Biochemist: A tyrosine stands out on a loop beside a hydrophobic strand of our target, an SH3 domain-containing protein from Bacilli. The target sequence is: MQLKVVENHDGEGIFPTFKKGTLVQEPTPCSHYAHWVSVTIDGHSTYISEDYIDGELLNCDYNPTELITKKGEKVQLLLAVYEWALVKNELGAVGWLPFAKLTSCQA

The binder is a nanobody, numbered sequentially rather than by antibody convention, and it starts as: ELQLVESGGGLVQAGGSLTVSCAASGRGFSKYFLGWSRQAPGKERELVAGITTYGFPFYADSVKGRFTISRDNAKNTLYLQMNSLKPEDTAMYYCAAYEPGVLLDKLLDEADYWGQGTQVTVSG

In silico complex, binder last:
């Protein structure tokens, strides 16, 4: 499913892939995105969906890296988690974008 | 547990318009990713449209510009407005609900709930 970027996105940096079973520390509800929490994982401050946490541990491998994109770029939608999309660009890079910066290719 | 019931299907002439609806009962409607799929006689089921928890729509290429998906979380209802209908749009139309994080290439295989379908027949 192909989408188009309607607003530049710079991202919050590059993160490693955190492995299933890694400790998730200091979960704090995010005021801007329901079902997302602010956390610390292996010393990295980031955000994660509550659905990826079981007790105090990651229930899956997780890479929170956001995709850096320019308006007009096309991306392939891989999955949707509330307000955020995991996407792949034409170069094969995978990362998160907010749906607020995306439209279907007909817009 | 969520139960889905489609309605609004019927006979319509080519070039015409029709809205089908999917009423949900149970809890948690607002958390689901929702979709419409269709199956014509002798053909495999295909995805028509989807809509995210927060209202982002997307469409199959065959219906882009003609169909509009929408949801009303207050009424627990999913809609598909179909304009400029063609005979090839004739099919049984099904609504589906998905837990967050479903892979989009798996939508036909991984629905948590399906409705029973509503028939749309386009003549002419």
């Amino acid at each position: 499913m192909q989408l188009k970027v309607v607003e530049n996105h710079d991202g919050e940096g590059i993160f490693p892939t955190f492995k299933k079973g890694t400790l998730v520390q200091e979960p704090t509800p995010c005021s801007h995105y329901a079902h997302w929490v602010s956390v610390t994982i292996d010393g990295h401050s980031t955000y994660i969906s509550e659905d990826y946490i079981d007790g105090e541990l990651l229930n899956c491998d997780y890479n929170p890296t956001e995709l850096i994109t320019k308006k007009g770029e096309k991306v392939q939608l891989l999955l949707a988690v509330y307000e955020w999309a995991l996407v792949k660009n034409e170069l094969g890079a995978v990362g998160w974008l907010p749906f607020a910066k995306l439209t279907s290719c007909q817009a | 547990e969520l139960q889905l019931v489609e309605s609004g299907g019927g006979l319509v002439q080519a070039g015409g318009s029709l809205t089908v609806s999917c009423a949900a009962s149970g809890r948690g409607f607002s958390k689901y990713f929702l979709g419409w799929s269709r199956q014509a006689p002798g053909k495999e089921r295909e995805l028509v449209a989807g809509i995210t928890t927060y209202g982002f729509p997307f469409y199959a290429d065959s219906v882009k510009g003609r169909f509009t998906i929408s949801r009303d979380n207050a009424k627990n209802t999913l809609y598909l407005q179909m304009n400029s209908l063609k005979p090839e749009d004739t099919a049984m139309y099904y609504c589906a609900a998905y837990e967050p994080g479903v892979l989009l290439d798996k939508l036909l295989d991984e629905a948590d709930y399906w409705g029973q379908g509503t028939q749309v027949t386009v003549s002419g």

Structural biologist: That is target Tyr82. All structures and binding outcomes here are computed estimates, and none is measured. Each trial makes one replacement in the template, meaning the best design so far, and is compared with it.

Biochemist: Does binder Pro57 to Arg, in CDR2, reduce affinity?

Structural biologist: Yes, predicted affinity decreases. The proline only grazes target Ser104, and the variant has no reliable pose, so contacts explain little. Proline may help shape the loop.

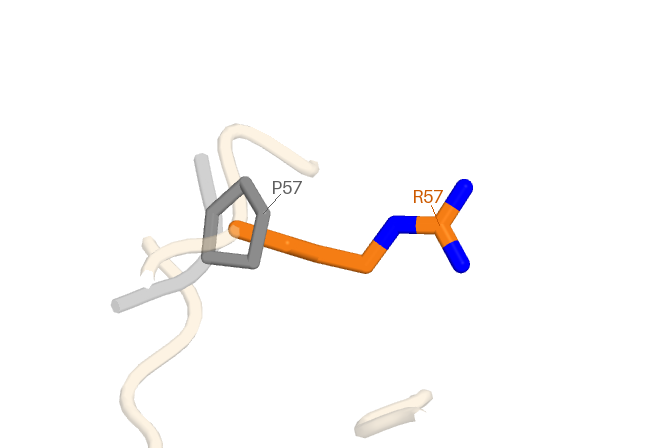
Pro57 to Arg, with the old side chain gray and the new orange; target residues, blue elsewhere, are too distant to draw. Each close-up shows one of several predicted models, with close polar atoms joined by dashes; the text counts only contacts that most of the models share.

Biochemist: My colleague thinks Leu104 to Asp, in CDR3, binds more poorly. Is that true?

Structural biologist: Yes, far more poorly, by prediction. Leucine rests against target Met1, Leu77 and Leu79 and makes a backbone hydrogen bond with Leu78. The variant cannot be placed confidently, probably because burying a charge there is costly.

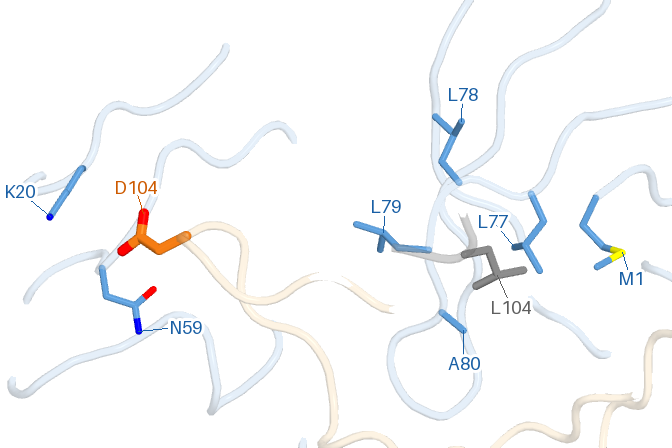
Leu104 to Asp, overlaid on the template's pose, near target Met1, Leu77, Leu78 and Leu79.

Biochemist: Does Thr52 to Met, in CDR2, enhance binding?

Structural biologist: No, it reduces modelled binding. Threonine sits against target Phe99, and with methionine the pose is uncertain. The longer chain may not fit.

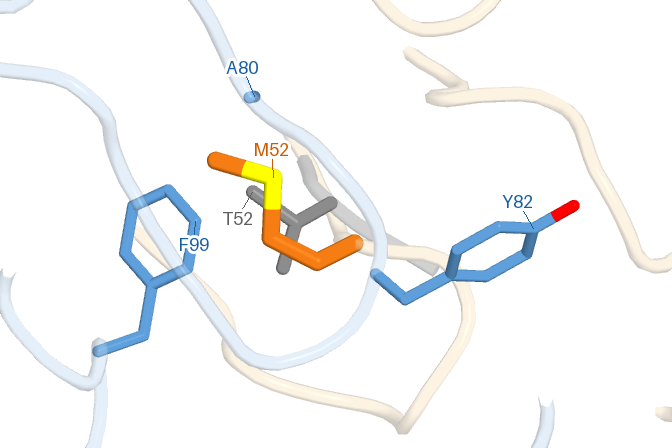
Thr52 to Met, with target Ala80, Tyr82 and Phe99.

Biochemist: I'm curious whether Thr52 to Ala holds the target more firmly.

Structural biologist: No, less firmly in the prediction, again without a dependable pose. Since longer and shorter side chains both lose, threonine's compact, branched shape may suit target Phe99.

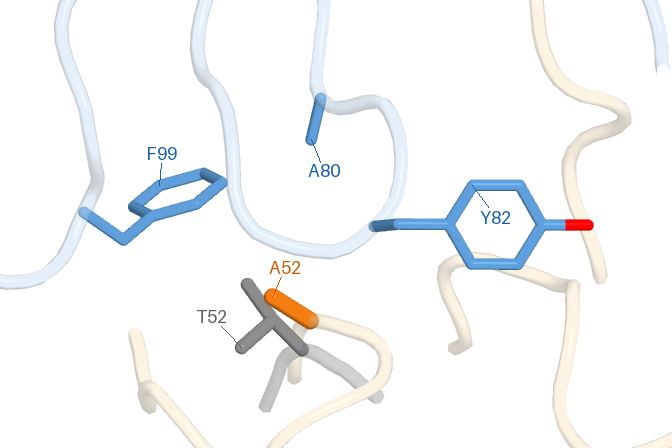
Thr52 to Ala, with target Ala80, Tyr82 and Phe99.

Biochemist: Rate Gly101 to Ile, in CDR3, as positive, negative or null for affinity.

Structural biologist: Negative, as computed. Glycine's backbone hydrogen-bonds to that of target Ala80. The variant has no clear pose, and a side chain may obstruct that close approach.

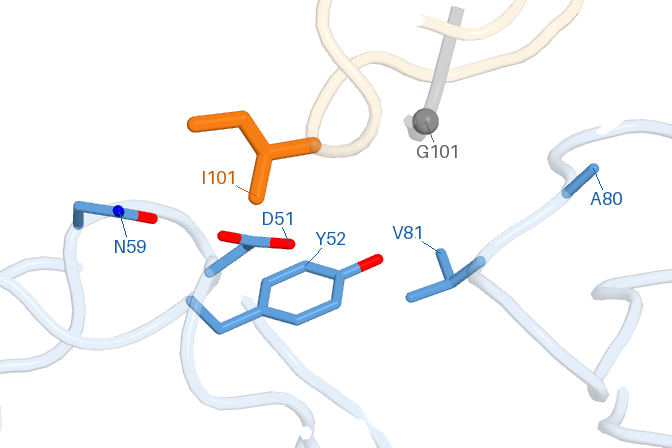
Gly101 to Ile, with target Asp51, Tyr52, Ala80 and Val81.

Biochemist: Does Tyr54 to Lys, in CDR2, lower affinity?

Structural biologist: Yes, predicted affinity falls sharply. The ring lies against target Tyr82 and Glu83. Lysine could in principle pair with the glutamate, yet no convincing pose emerges, suggesting that ring packing matters more.

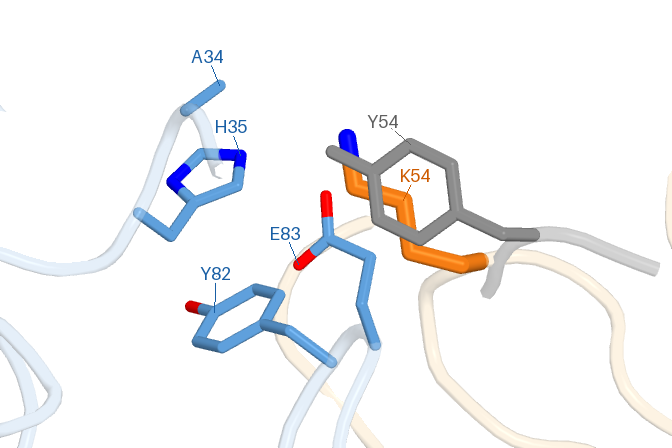
Tyr54 to Lys, with target His35, Tyr82 and Glu83.

Biochemist: My colleague expects Tyr54 to Asp to bind more poorly than the template. Do you agree?

Structural biologist: Yes, the prediction sides with your colleague. The pose is unresolved, but aspartate removes the ring and could put a like charge near target Glu83.

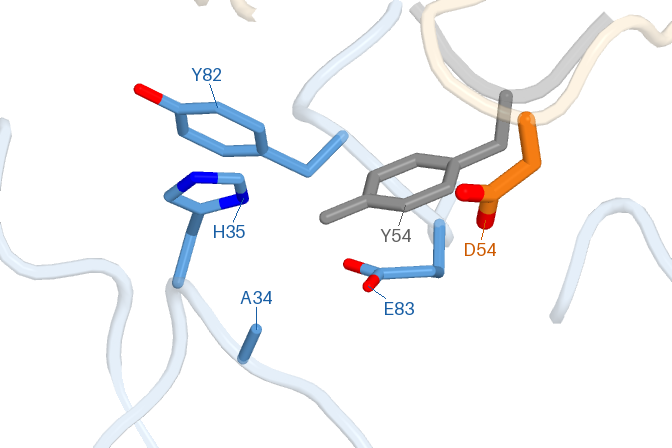
Tyr54 to Asp, with target His35, Tyr82 and Glu83.

Biochemist: Does Phe56 to Tyr, also in CDR2, improve binding?

Structural biologist: No, computed binding weakens. Phenylalanine nestles among target Leu3, Phe99, Leu102 and Thr103. Tyrosine leaves the placement doubtful, perhaps because this mostly nonpolar pocket accommodates a hydroxyl poorly.

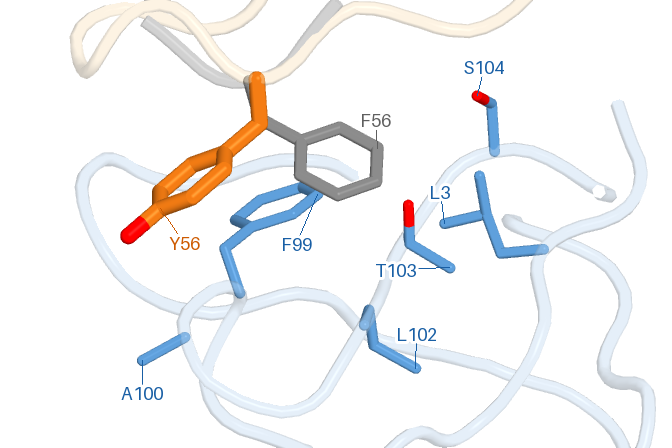
Phe56 to Tyr, with target Leu3, Phe99, Leu102 and Thr103.

Biochemist: Would Tyr54 to Ser leave the target more firmly bound?

Structural biologist: No, less firmly, as modelled, and with no trustworthy pose. Positive, negative and neutral replacements all lose here, which points to the ring's packing against target Tyr82 and Glu83.

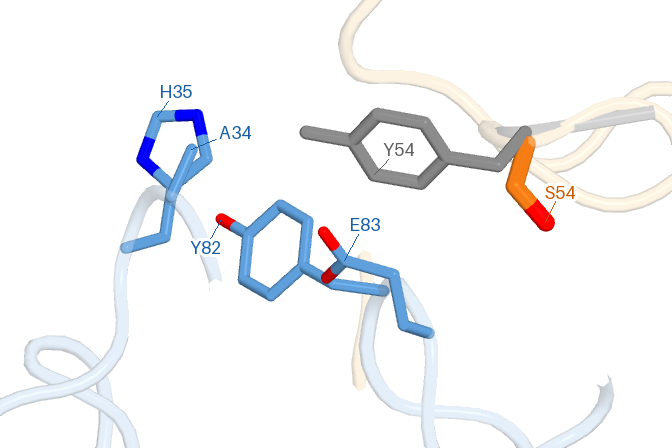
Tyr54 to Ser, overlaid on the template's pose, near target Tyr82 and Glu83.

Biochemist: How do you rate Lys31 to Arg, in CDR1?

Structural biologist: Positive for predicted affinity, so it enters the template. Lysine only brushes target Tyr82, whereas arginine hydrogen-bonds to it and forms a salt bridge with target Asp51. The charge is unchanged, so the broad guanidinium group probably helps by reaching both partners.

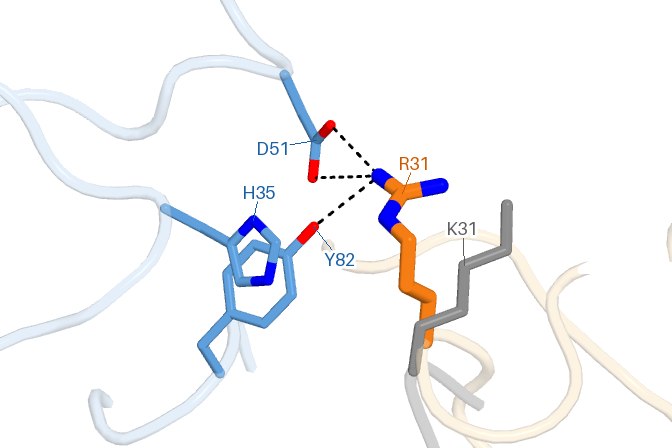
Lys31 to Arg, with target His35, Asp51 and Tyr82.

Biochemist: Does Gly101 to Ala reduce affinity?

Structural biologist: Yes, modelled affinity drops steeply, and the pose becomes unreliable. As alanine and isoleucine both lose, the backbone bond to target Ala80 may need glycine's small size or its unusual backbone angles.

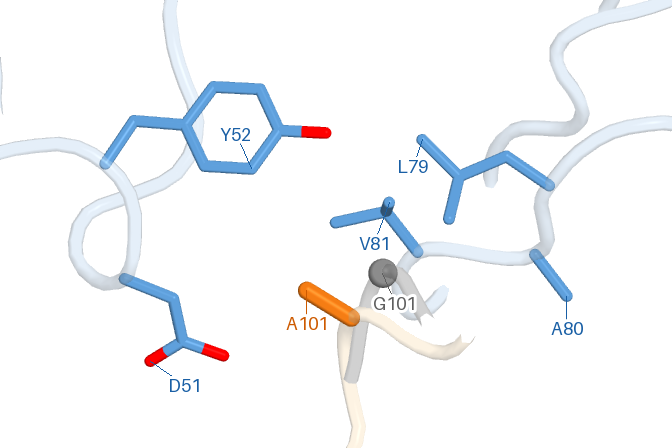
Gly101 to Ala, with target Leu79, Ala80 and Val81.

Biochemist: Is my colleague right that Thr53 to Ser, in CDR2, binds more poorly?

Structural biologist: No, it is predicted to bind more strongly, and it is kept. Threonine presses against target Tyr82, which serine only skims. Meanwhile binder Tyr54 trades its contact with target Tyr82 for one with Phe99. Losing a methyl may let the loop resettle, though the contacts do not clearly explain the gain.

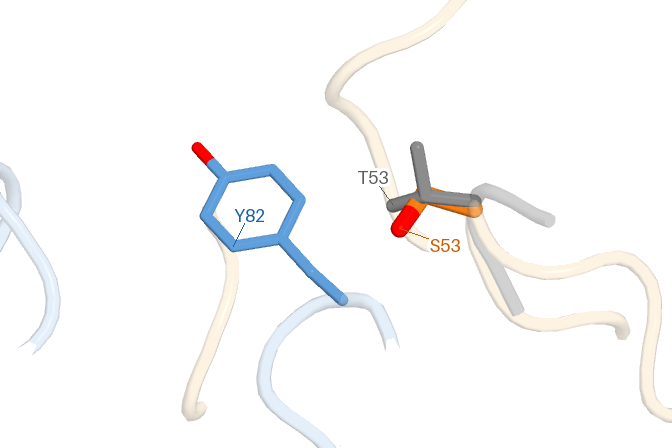
Thr53 to Ser, with target Tyr82.

Biochemist: Does Leu104 to Ile enhance binding?

Structural biologist: Yes, it enhances computed binding and carries forward. In this template, leucine contacts target Leu77, Leu78 and Leu79. Isoleucine gives up Leu79 but keeps the others and the backbone bond to Leu78. Elsewhere, binder Arg31 gains packing with target His35, binder Tyr54 regains target Tyr82, and the backbone of binder Pro57 hydrogen-bonds to target Ser104. The different branching may seat the whole binder better.

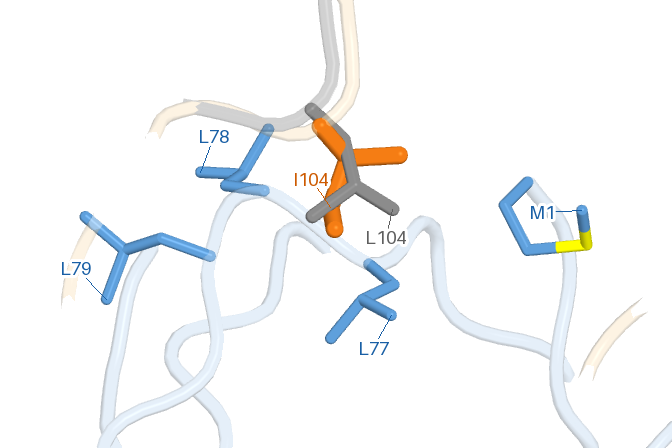
Leu104 to Ile, with target Met1, Leu77, Leu78 and Leu79.

Biochemist: I wonder whether Phe56 to Ala gives a firmer hold.

Structural biologist: No, the predicted hold is far weaker, with no credible pose. A methyl presumably cannot fill the space the ring occupies among target Leu3, Phe99, Leu102 and Thr103.

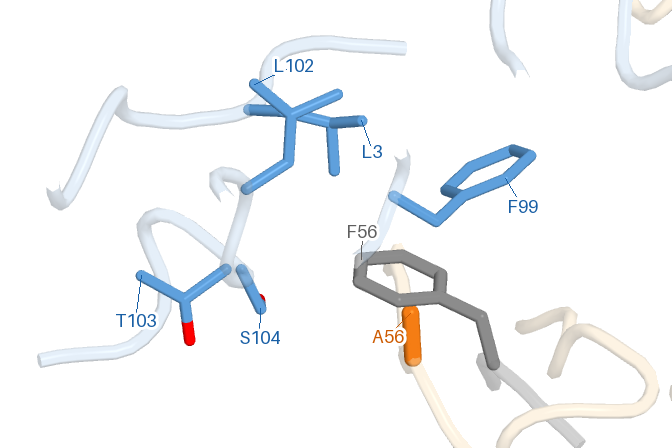
Phe56 to Ala, with target Leu3, Phe99, Leu102 and Thr103.

Biochemist: Is Leu103 to Arg, in CDR3, positive, negative or null?

Structural biologist: Null, most likely: expected affinity is about the same, and the template keeps leucine. Leucine leans on target Leu79, while arginine just brushes Leu78 and Leu79. That packing apparently contributes little.

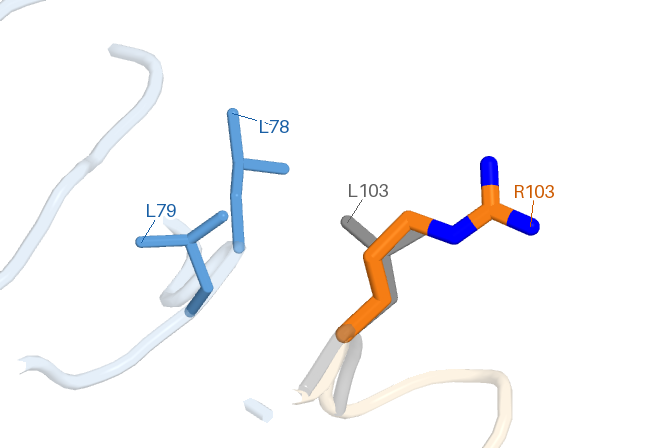
Leu103 to Arg, with target Leu78 and Leu79.

Biochemist: Does Phe58 to Met, in CDR2, reduce affinity?

Structural biologist: No, predicted affinity increases, and methionine joins the template. Phenylalanine contacts target Met1, while methionine reaches both Met1 and Leu77, although binder Phe33 loses its packing with target Ala80. A flexible nonpolar chain may follow this surface better than a rigid ring.

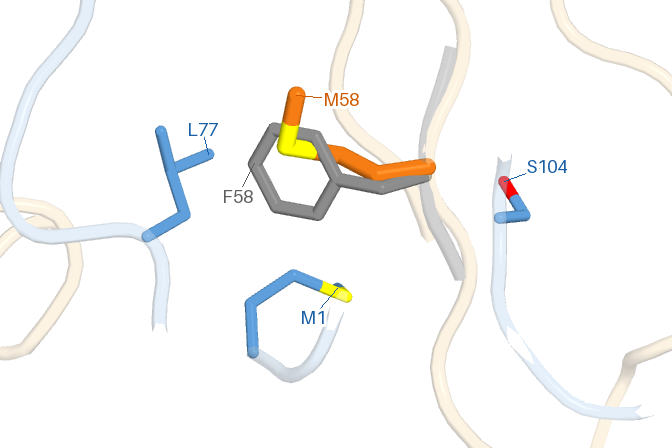
Phe58 to Met, with target Met1, Leu77 and Ser104.

Biochemist: My colleague suspects Pro57 to Ala binds more poorly. Your opinion?

Structural biologist: No, modelled binding is comparable, and proline stays. Alanine loses the backbone bond to target Ser104 and makes no lasting contact, so that bond seems dispensable. The earlier loss with arginine may therefore reflect its bulk or charge more than the absence of proline.

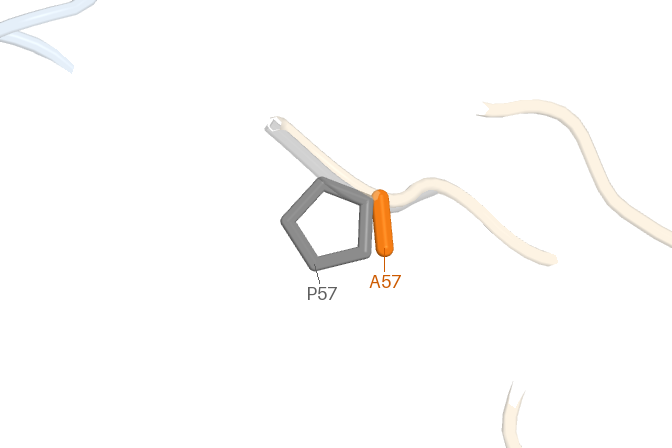
Pro57 to Ala, with no target residue close enough to draw.

Biochemist: Which design ranks best overall?

Structural biologist: The one combining Lys31 to Arg, Thr53 to Ser, Leu104 to Ile and Phe58 to Met. It is predicted to bind far better than the start, with a confidently modelled interface. Its sequence is: ELQLVESGGGLVQAGGSLTVSCAASGRGFSRYFLGWSRQAPGKERELVAGITSYGFPMYADSVKGRFTISRDNAKNTLYLQMNSLKPEDTAMYYCAAYEPGVLIDKLLDEADYWGQGTQVTVSG

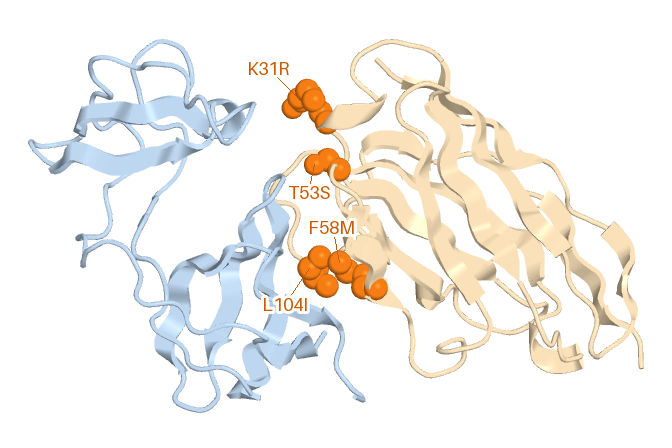
The final complex, with the target pale blue, the binder pale orange and side chains that differ from the start as orange spheres.

Biochemist: So what does this target want from a binder?

Structural biologist: The predictions favor closely fitted nonpolar side chains, along with backbone pairing to the target's hydrophobic strand. Binder Phe56 fills the pocket of target Leu3, Phe99, Leu102 and Thr103, and the ring of binder Tyr54 covers target Tyr82 and Glu83. Binder Gly101 and Ile104 bond to the backbone of target Ala80 and Leu78, the first favoring no side chain and the second a branched hydrophobic one.

Around that core, they favor arginine at binder position 31 to link target Asp51 and Tyr82, compact threonine at 52, small serine at 53 and flexible methionine at 58. Position 103 tolerates arginine, and 57 tolerates alanine. They disfavor adding a side chain at 101, placing aspartate at 104 or arginine at 57, resizing 52, removing either ring at 54 or 56, and adding even a hydroxyl to Phe56.